The target is a bacterial 8-oxo-dGTP diphosphatase.

Target sequence: MKCRAEKALLPYNESETNLNKKTIRVVAAVIWDCSGGEKRIFATARGYGDYKGMWEFPGGKIEAGETPQEALVREIKEELTATIAVGELIKTIEYDYPEFHLSMDCFLAEVESGQLVLKEAEAARWLTKDELDEVNWLPADRELIEEIKNRIV

Starting minibinder sequence: SIEEKAERLRRLVEEYIRRAKERGQPLILGPNVDPELRELYEEIRRAYRELIAALKALGSPEEAERFVSEIEVRAYREARQ

Structure prediction before any mutation:
């Protein structure tokens, strides 16, 4: 199953795990384009679970034997039916949840072929720069927003 | 009222998705080259901001943002079906 779903299900108020927290390594795609006459960033939302109504960049866990880029291409194909060209690493987000540590490699990406079709997410938006502060981001994804505003859009 | 603002946002999102379906466009909210969808999206943005502002005046900013996002996502899901 997708790492994004696991991220959304974290129990924030549990403090009993303390030693040698597991690190979960994930990748996320900041998919952009200009075909609408303006730079836009793609985001998705789920309609269920603890993070219902919150927005995130698509992606998932890195599996054994994959490079981060390979994992991202695989996850986007599975979740959104499109093939992306993976660009530069924007930032790695490190975020401490009570039960585990998240390490998320966030890459700039463009659709290389196919169309973005939602296979799992309930909703999707293209966001311009001035809309990035208007969206209710998941906690880890929110940490990426300032970098996106300054470097990408 | 809050209820009226929430209903307006819901209706606008549903209409956007319905029109996108009719036109064979991707079901993705956002700025659009189609003039009608572009205008409708701008109405959605205004409705979103108005509802959030009203809710923040009554309570927690985080709860307000989550509530409004849930309205948008639910309307989107229902219109896609």
């Amino acid at each position: 199953m997708k790492c994004r779903a696991e991220k959304a299900l974290l129990p924030y108020n549990e403090s009993e795990t303390n030693l040698n927290k597991k690190t979960i390594r994930v990748v996320a795609a900041v998919i952009w384009d200009c075909s609408g006459g303006e730079k836009r960033i793609f985001a998705t939302a789920r309609g269920y679970g603890d993070y219902k109504g919150m927005w995130e960049f698509p992606g998932g866990k890195i599996e054994a034997g994959e490079t981060p880029q390979e994992a991202l291409v695989r996850e986007i194909k599975e979740e959104l039916t499109a093939t992306i060209a993976v660009g530069e690493l924007i930032k790695t987000i490190e975020y401490d949840y009570p039960e585990f540590h998240l390490s998320m490699d966030c890459f700039l990406a463009e659709v290389e072929s196919g169309q973005l079709v939602l296979k799992e997410a309930e909703a999707a938006r293209w966001l311009t720069k001035d809309e990035l502060d208007e969206v209710n981001w998941l906690p880890a994804d929110r940490e990426l927003i300032e970098e996106i505003k300054n470097r990408i859009v | 009222s809050i209820e009226e603002k929430a209903e307006r946002l819901r209706r606008l999102v549903e209409e956007y998705i319905r029109r996108a379906k009719e036109r064979g466009q991707p079901l993705i909210l956002g700025p659009n080259v189609d003039p009608e969808l572009r205008e409708l999206y701008e109405e959605i943005r205004r409705a979103y901001r108005e509802l959030i502002a009203a809710l923040k005046a009554l309570g927690s900013p985080e709860e307000a943002e989550r509530f409004v996002s849930e309205i948008e996502v639910r309307a989107y899901r229902e219109a896609r079906q």

All structures and binding effects described here are predictions, and none has been measured.

The first mutant, Ile28Glu, ranks lower than the starting design. Ile28 sits in a binder loop and nestles against the target's Phe42, Ala124, Arg125 and Trp126. Glutamate keeps most of these neighbours but loses Arg125, despite its complementary charge. A carboxylate probably suits this largely nonpolar patch poorly, and the start remains the working design.

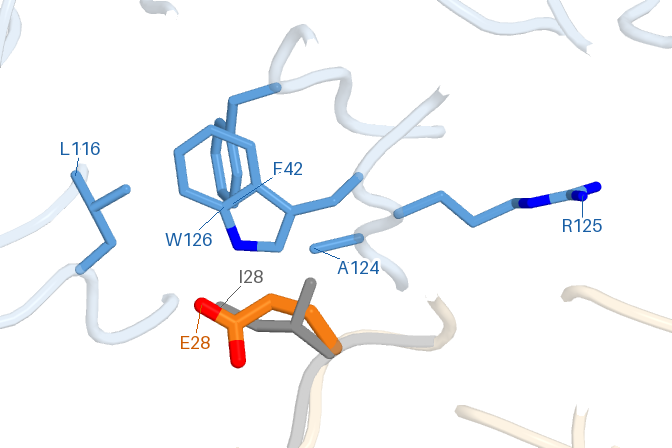
Ile28Glu, with the old side chain in gray, the new one in orange, and target residues including Phe42, Arg125 and Trp126 in blue. The close-ups each come from a single predicted structure, whose polar contacts are dashed; some don't hold up in repeat predictions, and the text doesn't count them.

Val73Met, in the binder's third helix, leaves predicted affinity about the same. Valine rests against target Trp55 and Ala123, whereas methionine reaches Ala45, Lys52, Gly53 and Glu122. Meanwhile, binder Tyr76 and Arg77 lose their packing against target Glu122, and binder Arg80 loses its packing against Leu118. Gains and losses may cancel, and valine stays.

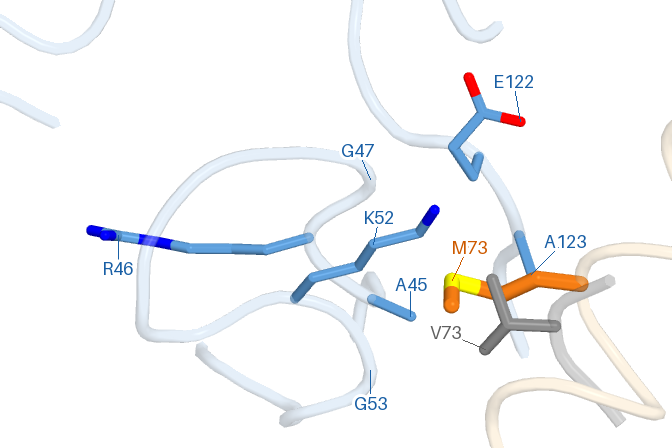
Val73Met among target Ala45, Lys52, Gly53, Glu122 and Ala123.

Arg66Ala, on the same helix, makes no appreciable difference to the ranking and is set aside. The arginine hydrogen-bonds to the backbone of target Asp50, while alanine only grazes Asn136. That hydrogen bond seems to be worth little.

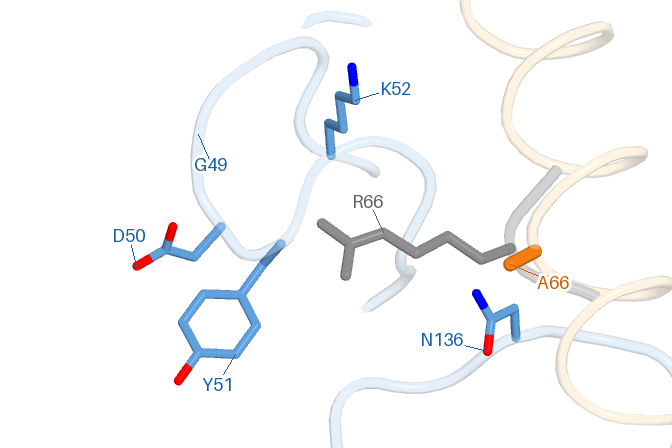
Arg66Ala with target Asp50, Tyr51, Lys52 and Asn136.

With Tyr48Arg, in the second helix, the modelled interaction gets stronger. The contacts do not readily explain why: the tyrosine's hydrogen bond to the backbone of target Glu134 disappears, and the arginine lies near the like charge of target Arg125. Attraction to the target's nearby Glu131 and Glu134 may compensate, and binder Arg80 gains a hydrogen bond to the backbone of target Leu118. This mutant becomes the working design.

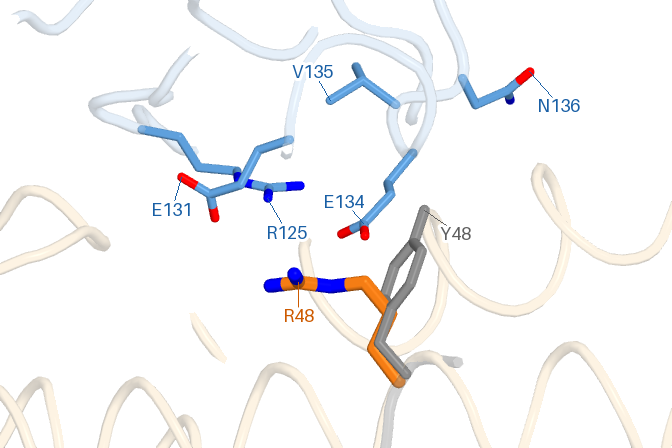
Tyr48Arg beside target Arg125, Glu131 and Glu134.

Arg66Lys ranks about level with the new working design. Here the arginine touches target Met54 as well as bonding to the Asp50 backbone, and lysine trades both for a glancing contact with Asn136. Elsewhere, binder Ile28 picks up target Leu116, and binder Arg45 loses a salt bridge to Asp130. The replacement is not kept.

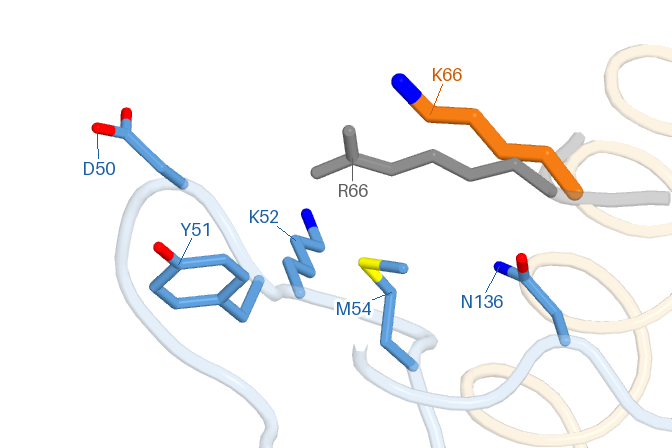
Arg66Lys with target Asp50, Met54 and Asn136.

Predicted affinity is higher for Glu65Ile, in the third helix. In the working design the glutamate only skims target Asn136, but isoleucine lies along Glu134, Val135 and Asn136. It plausibly helps by adding nonpolar contact while removing a negative charge beside an acidic loop. Other contacts shift too, with binder Tyr41 exchanging a hydrogen bond to target Arg125 for one to the Trp126 backbone. Ile65 is carried forward with Arg48.

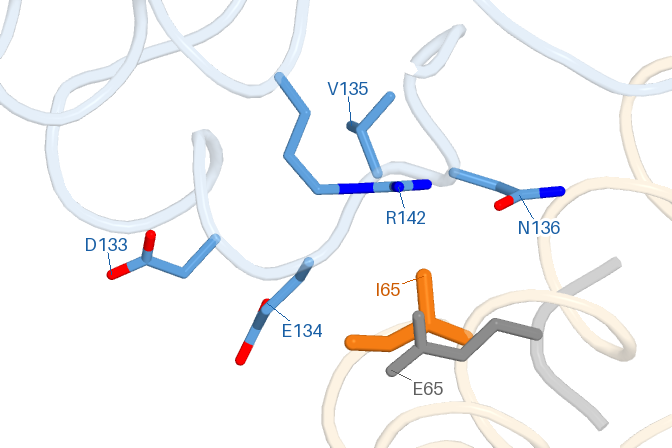
Glu65Ile alongside target Asp133, Glu134, Val135 and Asn136.

Ile52Arg, in the second helix, is essentially neutral by the score. Both side chains lean on target Glu134, and arginine adds a salt bridge to it. However, binder Arg48 loses the hydrogen bond it now makes to that residue's backbone, so the arginines may be competing for one partner. Isoleucine is retained.

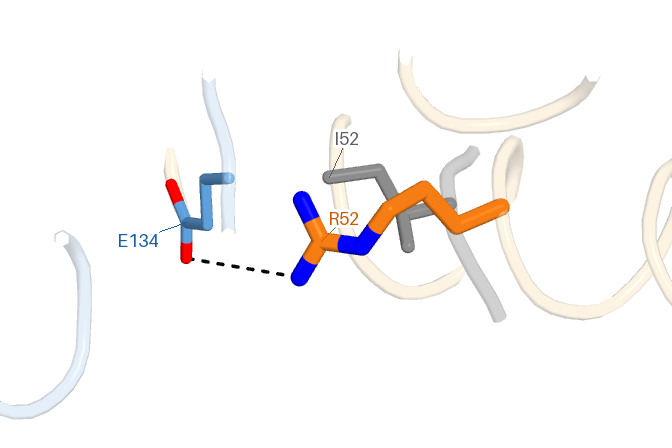
Ile52Arg next to target Glu134.

Arg66Lys, tried again with Ile65 in place, has no clear effect on predicted affinity. Arginine and lysine alike merely brush target Asn136, leaving little to gain or lose, and the working design is unchanged.

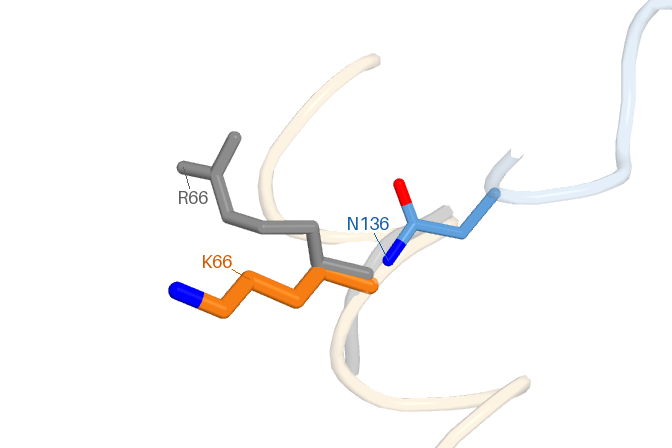
Arg66Lys near target Asn136.

Tyr41Lys is expected to reduce affinity sharply. The tyrosine, on the second helix, hydrogen-bonds to the backbone of target Trp126, while lysine finds no stable partner. Binder Arg48 and Tyr76 also lose their hydrogen bonds to the target backbone at Glu134 and Ala124, although binder Arg49 gains a salt bridge to Glu134. The rigid ring may both position its hydroxyl and help seat the surrounding interface. Tyr41 stays.

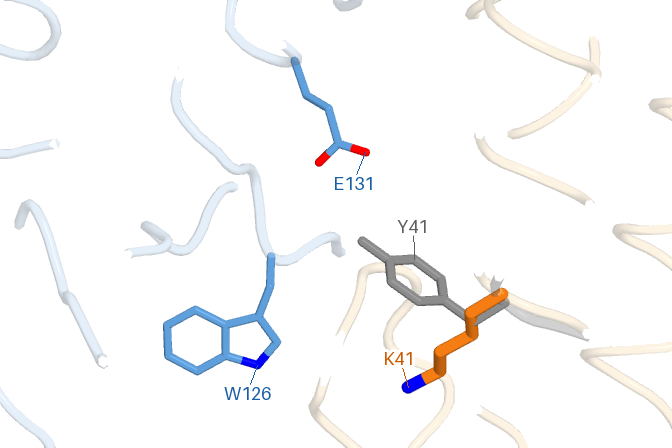
Tyr41Lys with target Trp126 and Glu131.

The charge reversal Arg80Glu, near the end of the third helix, ranks much like the working design. Arginine lies against target Leu118 and hydrogen-bonds to the backbone of Ala121 and Glu122, whereas glutamate hardly reaches Glu122. These terminal contacts may be dispensable, or offset by shifts elsewhere, such as a hydrogen bond gained between binder Tyr41 and target Glu131. The replacement is dropped.

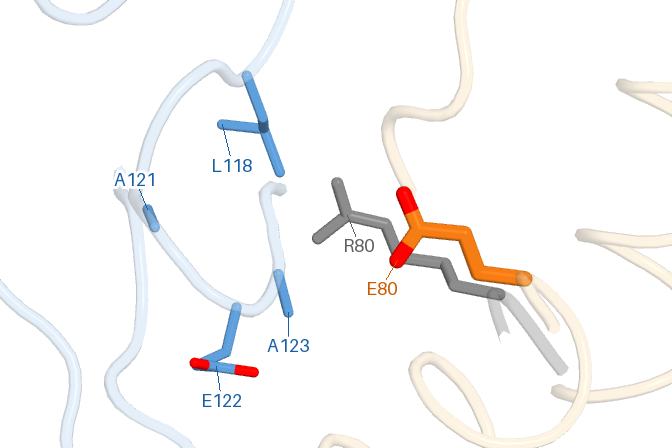
Arg80Glu with target Leu118, Ala121 and Glu122.

The modelled interaction holds steady with Arg66Gln. Glutamine settles more closely against target Asn136 than arginine does, to no evident benefit, and is not adopted. With alanine and lysine also tolerated, this binder position looks peripheral.

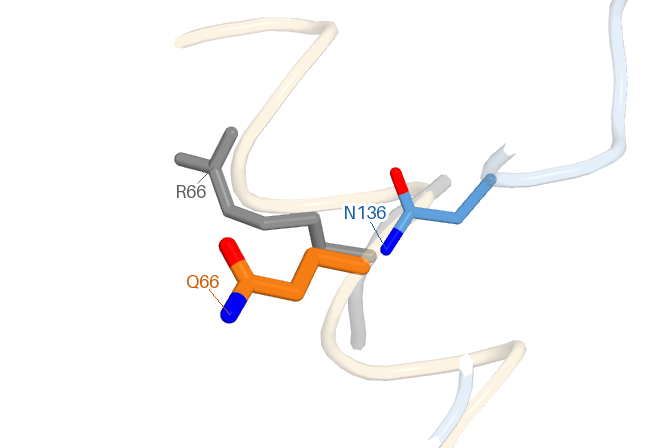
Arg66Gln beside target Asn136.

Tyr41Arg is far inferior by the score. The hydrogen bond to the target's Trp126 backbone goes, and arginine makes no lasting contact in its place. Binder Arg48 also lets go of target Glu134, which pairs with binder Arg49 instead. Long, flexible cations appear unable to stand in for this tyrosine, even with target Glu131 nearby, so it is retained.

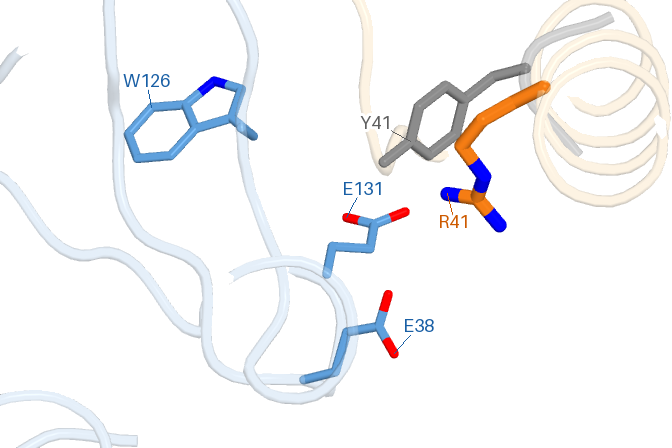
Tyr41Arg with target Glu38, Trp126 and Glu131.

Tyr76Met, in the third helix, is expected to enhance affinity. Tyrosine contacts target Leu118, Glu122 and Ala123 and hydrogen-bonds to the Ala124 backbone. Methionine gives up that bond and tucks against Trp55 and Ala123, suggesting that a flexible nonpolar chain fits this spot better. Shifts elsewhere may contribute: binder Ile28 regains target Trp126, and the Pro31 backbone and Tyr41 recover hydrogen bonds to target Arg40 and Arg125, respectively. Met76 joins the working design.

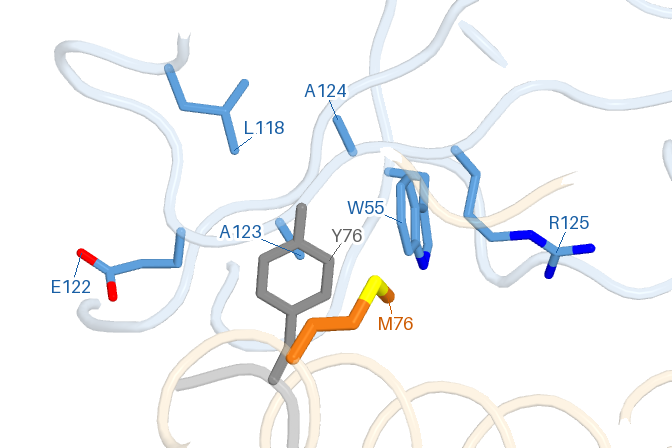
Tyr76Met among target Trp55, Leu118, Glu122, Ala123 and Ala124.

Ile65Val ranks about the same as the working design. Valine covers the same target stretch, Glu134 through Asn136, so the extra carbon of isoleucine appears unimportant. Ile65 remains.

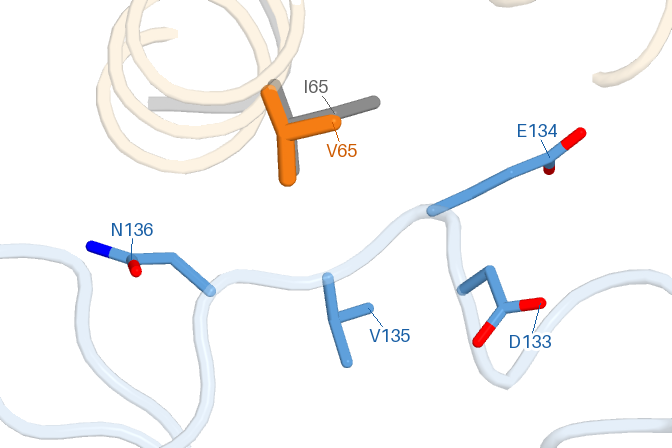
Ile65Val alongside target Glu134, Val135 and Asn136.

Predicted affinity is little changed by Pro31Asn, in the binder loop. Proline sits against target Arg40 and Trp126, with its backbone hydrogen-bonded to Arg40. Asparagine preserves that bond and the Trp126 contact and adds a hydrogen bond to Trp126. Losses elsewhere, including the bond from binder Tyr41 to target Arg125, may balance the gain. Proline is kept.

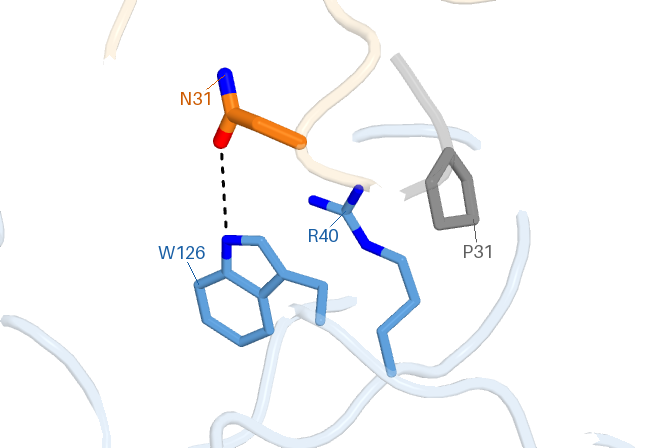
Pro31Asn with target Arg40 and Trp126, the old binder superimposed on the new pose.

Pro26Ala leaves the ranking essentially where it was and is not taken up. Either residue in this loop position makes only fleeting contact with target Gln115 and Leu116, consistent with a place at the rim of the interface.

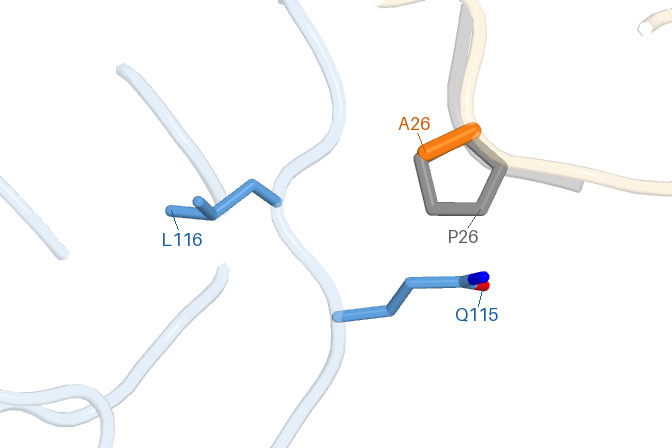
Pro26Ala near target Gln115 and Leu116.

The best design overall is Tyr48Arg/Glu65Ile/Tyr76Met. It ranks far higher than the start, and its interface is predicted with confidence.

Final sequence: SIEEKAERLRRLVEEYIRRAKERGQPLILGPNVDPELRELYEEIRRARRELIAALKALGSPEEAIRFVSEIEVRAMREARQ

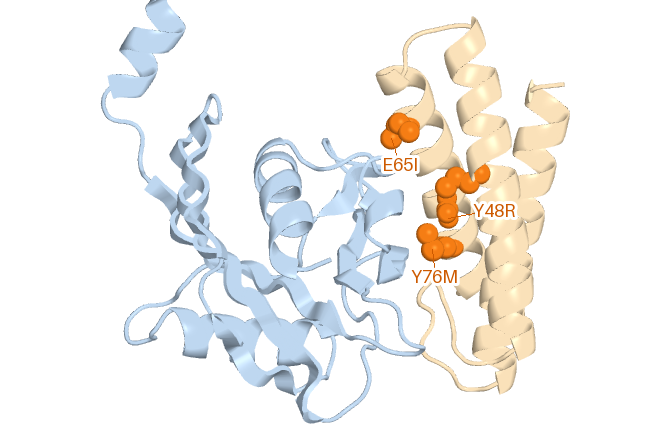
The final complex, with the target in pale blue, the binder in pale orange, and the Tyr48Arg/Glu65Ile/Tyr76Met side chains as orange spheres.

Against this target, the predictions favor a binder loop that pairs its Leu29 backbone with target Ala124 and Trp126 and sets a hydrophobic Ile28 against Phe42 and Trp126. On the second helix they favor tyrosine at 41, hydrogen-bonded to target Arg125 and Glu131, and arginine at 48, which in the final model joins binder Arg45 and Arg49 opposite the target's acidic Asp130, Glu131 and Glu134. On the third helix they favor nonpolar side chains: isoleucine or valine at 65 along target Glu134 to Asn136, and methionine at 76, sharing target Trp55 and Ala123 with binder Val73.

The choices to avoid, by these predictions, are glutamate at binder positions 28 and 65 and, above all, lysine or arginine at 41. Binder positions 26, 31, 52, 66, 73 and 80 tolerate the replacements tried, and an added salt bridge or hydrogen bond does not by itself mean higher predicted affinity.